Researcher: The target is an antibiotic biosynthesis monooxygenase from Pseudoduganella: MSTLINVASFHARPGQSAALGSALLSLVPQSRAEPGNVQYDICQAIDAPDTWLVFEQWRSRGDFDFHMSTPYVTQFLAAVPDLCDGEPDLRSYTLRSRDTGEQTRPI

The starting binder is a nanobody, numbered sequentially along its chain: QVQLQESGGGLVQAGGSLRLSCAASGSISALNLLGWYRQAPGKQRELVAVINPVRSNYADSVKGRFTISRDNAKNTVYLQMDSLRPEDTAVYYCNALEYGGSFRQYWGQGTQVTVSS

Modeller: All structures and outcomes here are computed, not measured.

Researcher: What is your verdict on the binder replacements L33F, R55S, F103R and Q105L: help, hindrance or neither?

Modeller: A large predicted hindrance, with no reliable pose. Binder F103 originally rests on target L77 and P88 through L90, a mostly nonpolar patch that probably suits arginine poorly.

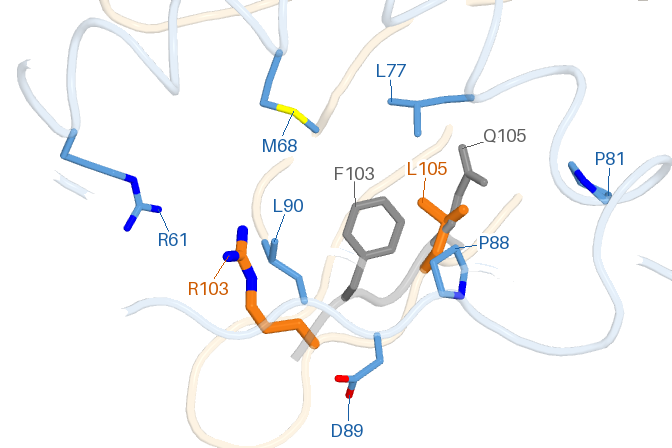
F103R and Q105L overlaid on the earlier pose near target L77 and P88, with old side chains gray, new ones orange and target residues blue. The close-ups each come from a single predicted structure, whose polar contacts are dashed; the text counts only contacts that most of the models share.

Researcher: Should L33I, R55G, N57V and Y99T bind worse than the working design?

Modeller: Yes, far worse in the prediction, and the placement is uncertain. Threonine probably cannot match binder Y99, which lies against target F64 and M68 and hydrogen-bonds to D65.

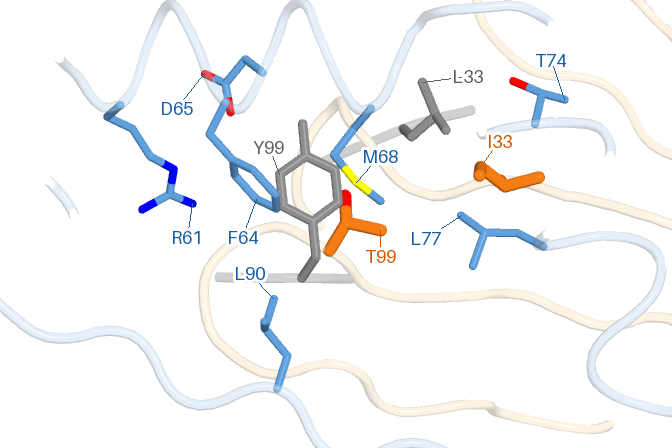
Y99T and L33I near target F64, D65 and M68.

Researcher: F103I with R104K: good idea or bad?

Modeller: Neither; predicted binding holds steady, so the starting design stays. Isoleucine covers less of the target but makes a backbone hydrogen bond with its P88, while lysine settles against its E87.

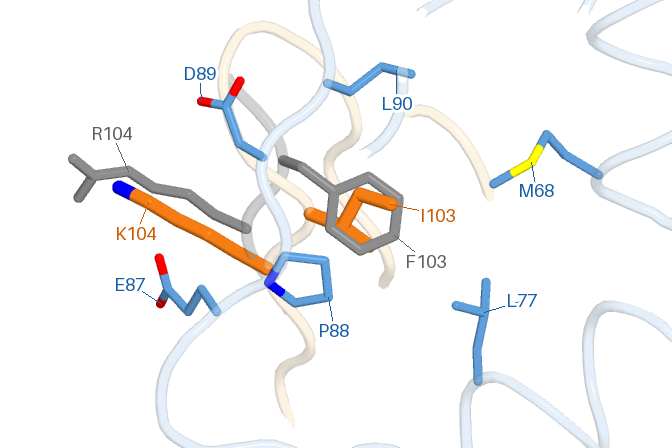
F103I and R104K near target E87 and P88.

Researcher: Would the L97I, G101T and S102T mutant bind less well?

Modeller: No, it is predicted to bind better, and becomes the working design. Binder I97 sits against target L77, which leucine only grazes, suggesting a closer hydrophobic fit. Neither threonine makes steady contact, though they may shape CDR3.

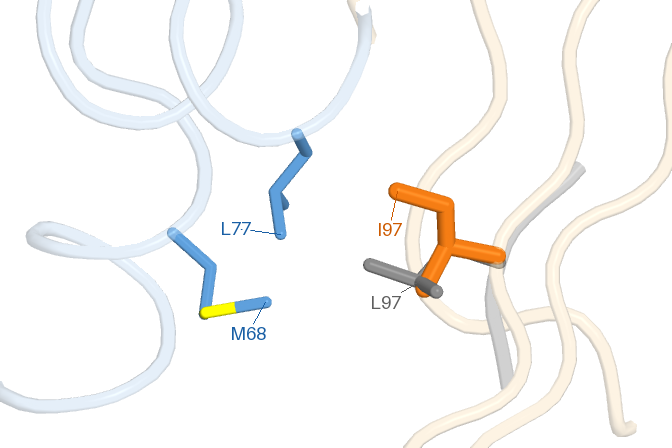
L97I near target M68 and L77.

Researcher: Do L31F and G100D help or hinder?

Modeller: They help predicted binding, and both are kept. Where glycine has no lasting contact, binder D100 forms a salt bridge with target R61. That pairing may explain the gain, but F31, without steady contact, could act indirectly.

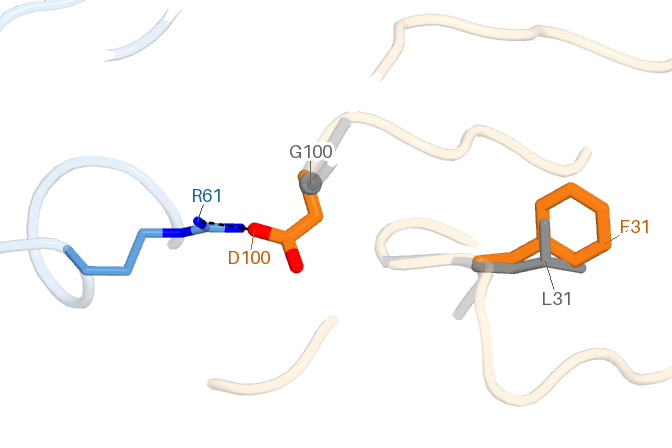
G100D and L31F, with target R61.

Researcher: Should N32H, Y99V and F103N weaken binding?

Modeller: Yes, sharply in the model, which finds no dependable pose. Losing both aromatic rings plausibly strips the packing from target F64, M68, L77 and P88.

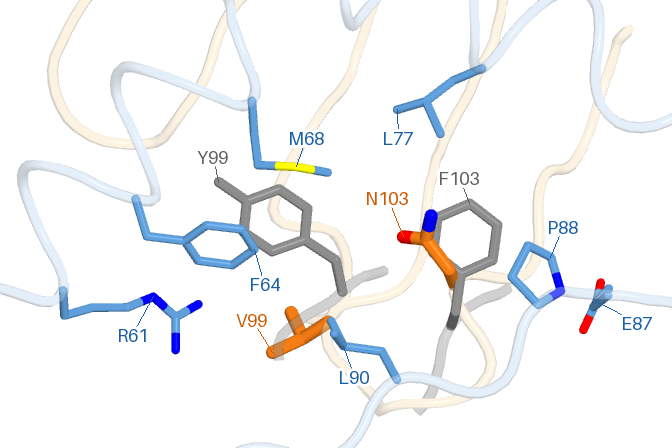
Y99V and F103N overlaid on the earlier pose near target F64, M68 and P88.

Researcher: Are Y99G, D100T and F103L a good idea?

Modeller: A bad one; computed binding drops steeply. Glycine gives up tyrosine's packing and its bond to target D65, and threonine loses the salt bridge to target R61. Leucine reaches target F10 and L90, apparently without compensating.

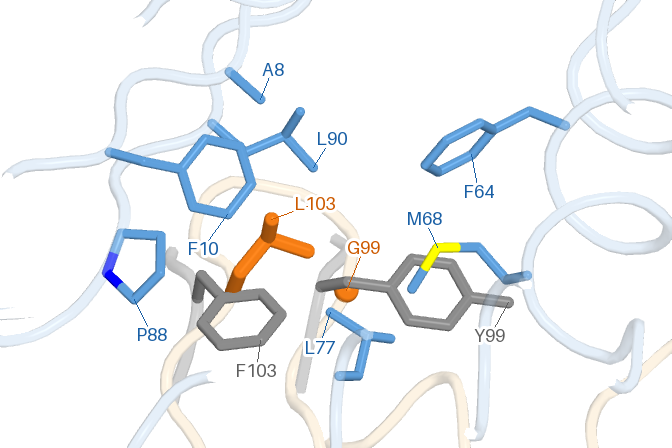
F103L and Y99G near target F10, F64 and L90.

Researcher: Would S56A with R104K bind less well?

Modeller: No, about as well by prediction, so neither is adopted. Binder position 56 has no steady contact either way, and lysine preserves arginine's positive charge and salt bridge to target E87.

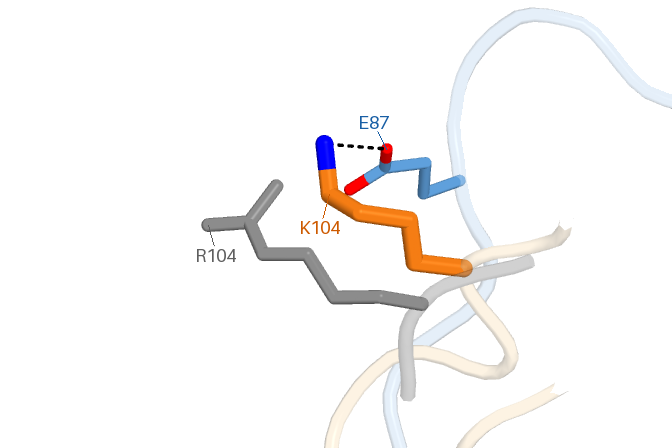
R104K beside target E87.

Researcher: What is the verdict on V50I, R55V, D100L and R104K?

Modeller: A major hindrance to modelled binding. Isoleucine keeps valine's contacts, but binder position 55 loses its hydrogen bond to target S69, and the salt bridges to target R61 and E87 disappear. Those polar losses together are the likely cost.

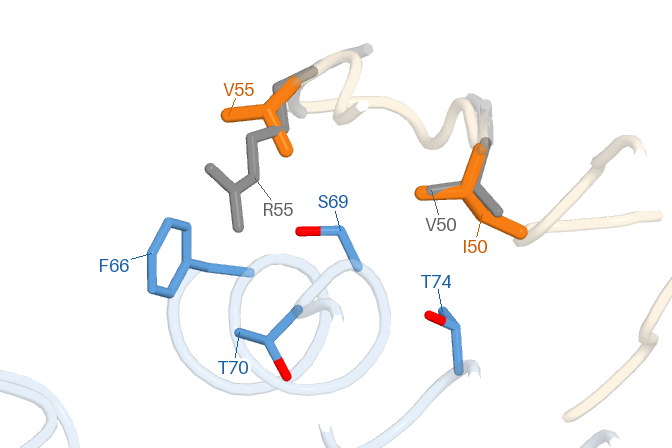
V50I and R55V near target F66, S69 and T74.

Researcher: Should V50L, P53Y, V54R and F103P bind worse?

Modeller: Yes, far worse is the expectation. Without a trustworthy pose, contacts cannot say why. Removing one proline and adding another could reshape both CDR2 and CDR3.

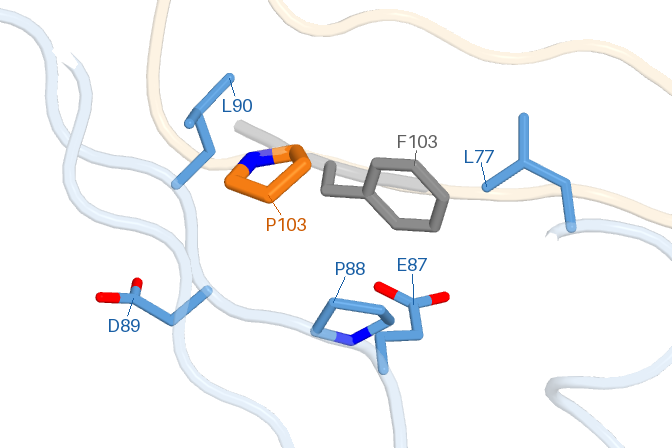
F103P near target L77 and P88.

Researcher: N32Y, P53V and F103I: good or bad?

Modeller: Bad; predicted binding drops. Valine now leans on target D65 and isoleucine bonds to the backbone of target P88. However, binder N57 loses its bond to target S69, and binder D100 its bridge to target R61, which may outweigh those gains.

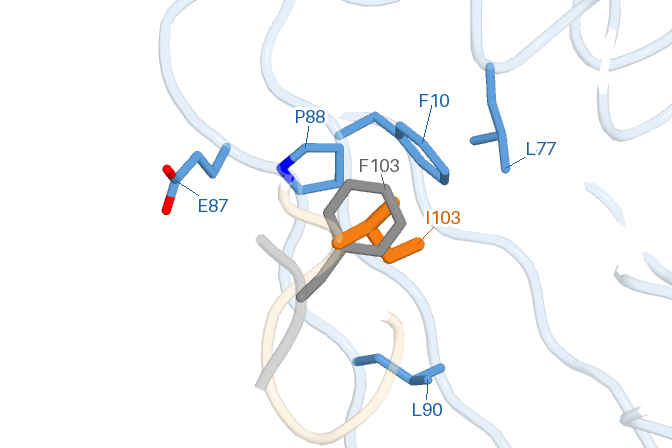
F103I near target L77 and P88.

Researcher: Would L33R, D100P and F103Y bind less well?

Modeller: Yes, much less well, as modelled. Arginine adds hydrogen bonds to target M68 and T74, and tyrosine packs more widely. Yet proline cannot pair with the charge of target R61, and binder V50, V54 and R55 each lose contact, suggesting a disturbed CDR2 fit.

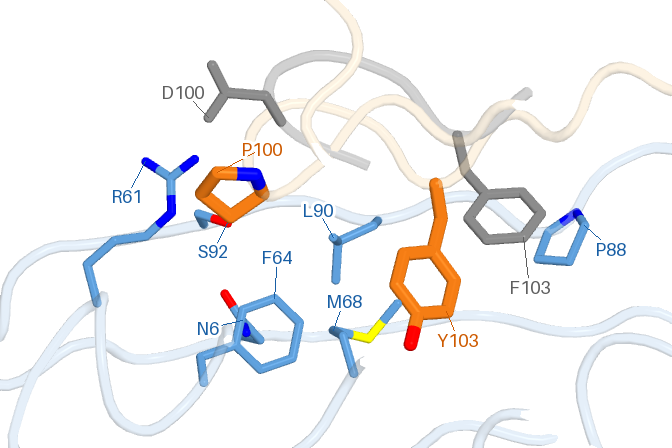
F103Y and D100P near target R61, M68 and P88.

Researcher: Are V54K, E98K, F103I and R104K a help or a hindrance?

Modeller: A predicted help, and all join the working design. Binder I103 gains a backbone bond with target P88, and K104 keeps the bridge to target E87. Neither K54 nor K98 makes steady contact, so valine's packing on target D65 and F66 goes. F103I with R104K is neutral in the starting design, so the gain may reflect the added positive charge or the altered background.

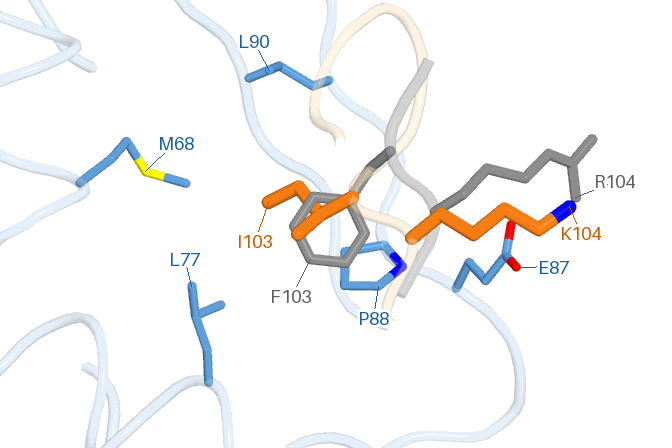
F103I and R104K near target E87, P88 and L90.

Researcher: Should Y99F with T101E bind worse than that design?

Modeller: Yes, worse by prediction. Glutamate keeps the backbone bonds to target L90 and R91. Phenylalanine loses the hydrogen bond to target D65 and the packing on F64, suggesting that tyrosine's hydroxyl matters, although this mutant does not isolate it.

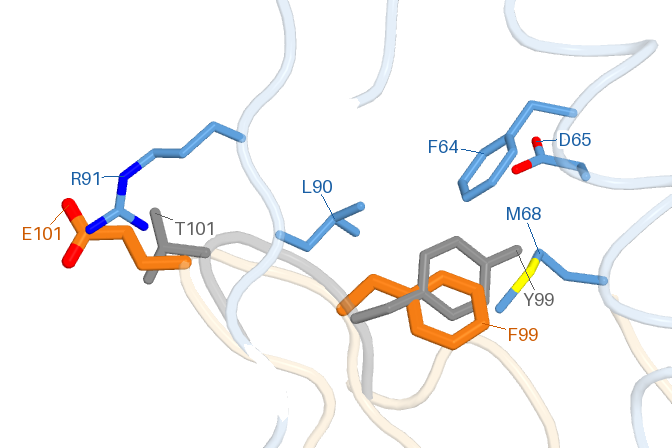
Y99F and T101E near target F64, D65 and R91.

Researcher: L33W, V50T, N57K and T101S: good idea or bad?

Modeller: Bad; expected binding falls a long way. Tryptophan adds contact with target D65, but threonine loses valine's packing on target T74, and binder Y37 and R45 lose their bonds to target T74 and Q75. The bulky ring may push the framework away.

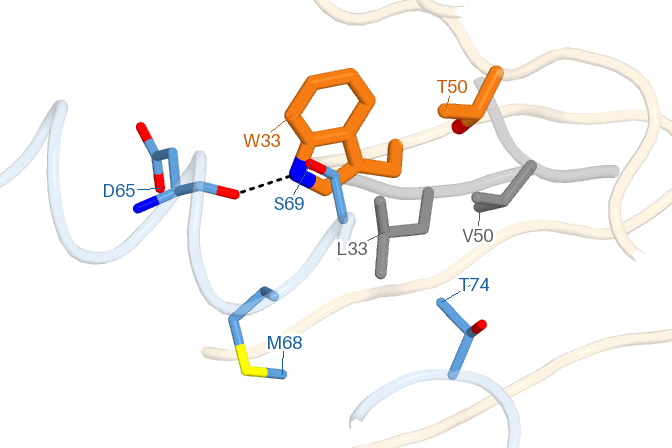
L33W and V50T near target D65, S69 and T74.

Researcher: Would L33V with R55E bind less well?

Modeller: No, about as well in the model, and the working design stands. The smaller valine still meets target S69, though no longer M68. Glutamate rests on target F66 as arginine does, so charge there seems unimportant in this background.

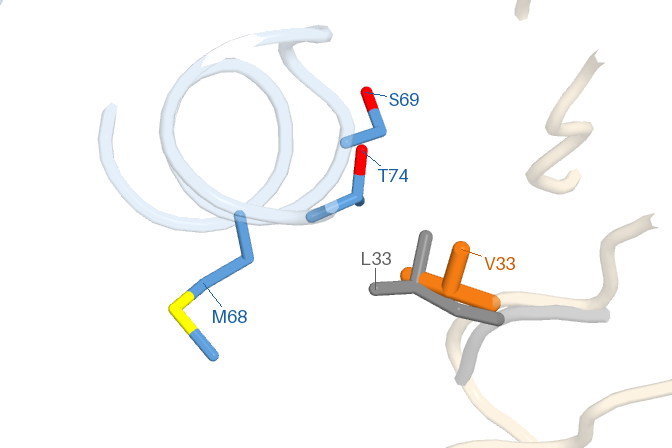
L33V near target M68 and S69.

Researcher: And the verdict on N57L, I97L, Y99H and D100F?

Modeller: A severe hindrance to predicted binding. Binder L57 loses asparagine's bond to the backbone of target S69, and H99 loses tyrosine's hold on target D65 and L90. Contacts at binder positions 97 and 100 hardly change, making them less likely causes.

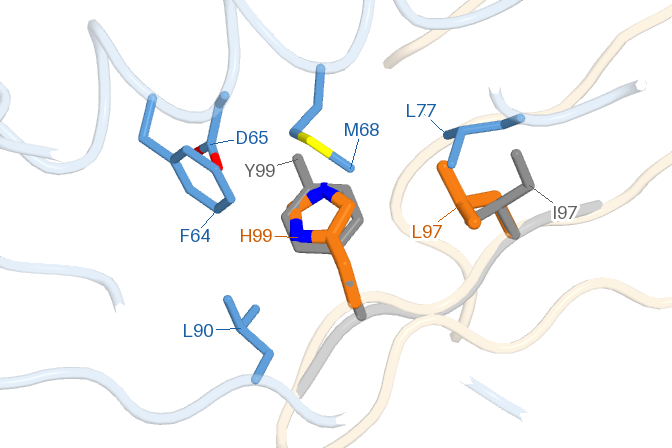
Y99H and I97L near target D65, L77 and L90.

Researcher: Which design is best overall?

Modeller: The one carrying L31F, V54K, L97I, E98K, G100D, G101T, S102T, F103I and R104K, predicted to bind far better than the start: QVQLQESGGGLVQAGGSLRLSCAASGSISAFNLLGWYRQAPGKQRELVAVINPKRSNYADSVKGRFTISRDNAKNTVYLQMDSLRPEDTAVYYCNAIKYDTTIKQYWGQGTQVTVSS

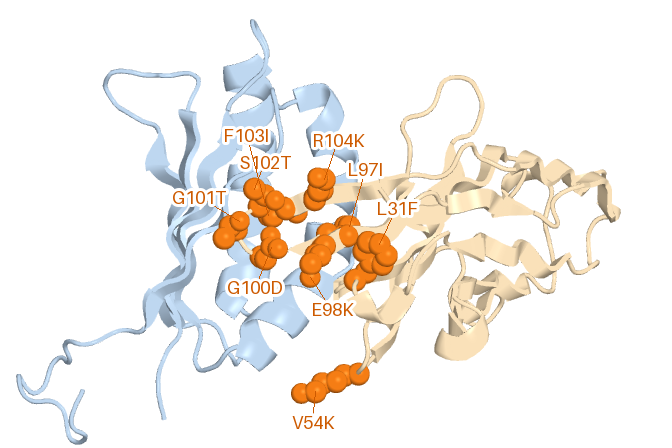
The final complex, with the target pale blue, the binder pale orange and side chains that differ from the start as orange spheres.

Researcher: What does this target want from a binder?

Modeller: The predictions favor a CDR3 that combines hydrophobic packing with well-placed polar bonds. Tyrosine at binder position 99 covers target F64, M68 and L90 while bonding to D65, and isoleucine at 97 fits target L77. Binder T101 and I103 bond through their backbones to target L90 and P88, and a positive side chain at 104 meets target E87. The salt bridge from binder D100 is absent from the final model, so it may be dispensable.

Along the target's helical face, the predictions favor a modest aliphatic side chain at binder position 33, valine at 50 and hydrogen-bonding asparagine at 57, with framework Y37, R45 and L47 holding target T74 and Q75.

They disfavor mutants that replace binder Y99 or N57, put a large residue at 33, or put arginine, asparagine or proline at 103. Because these replacements always come in groups, each preference is an inference.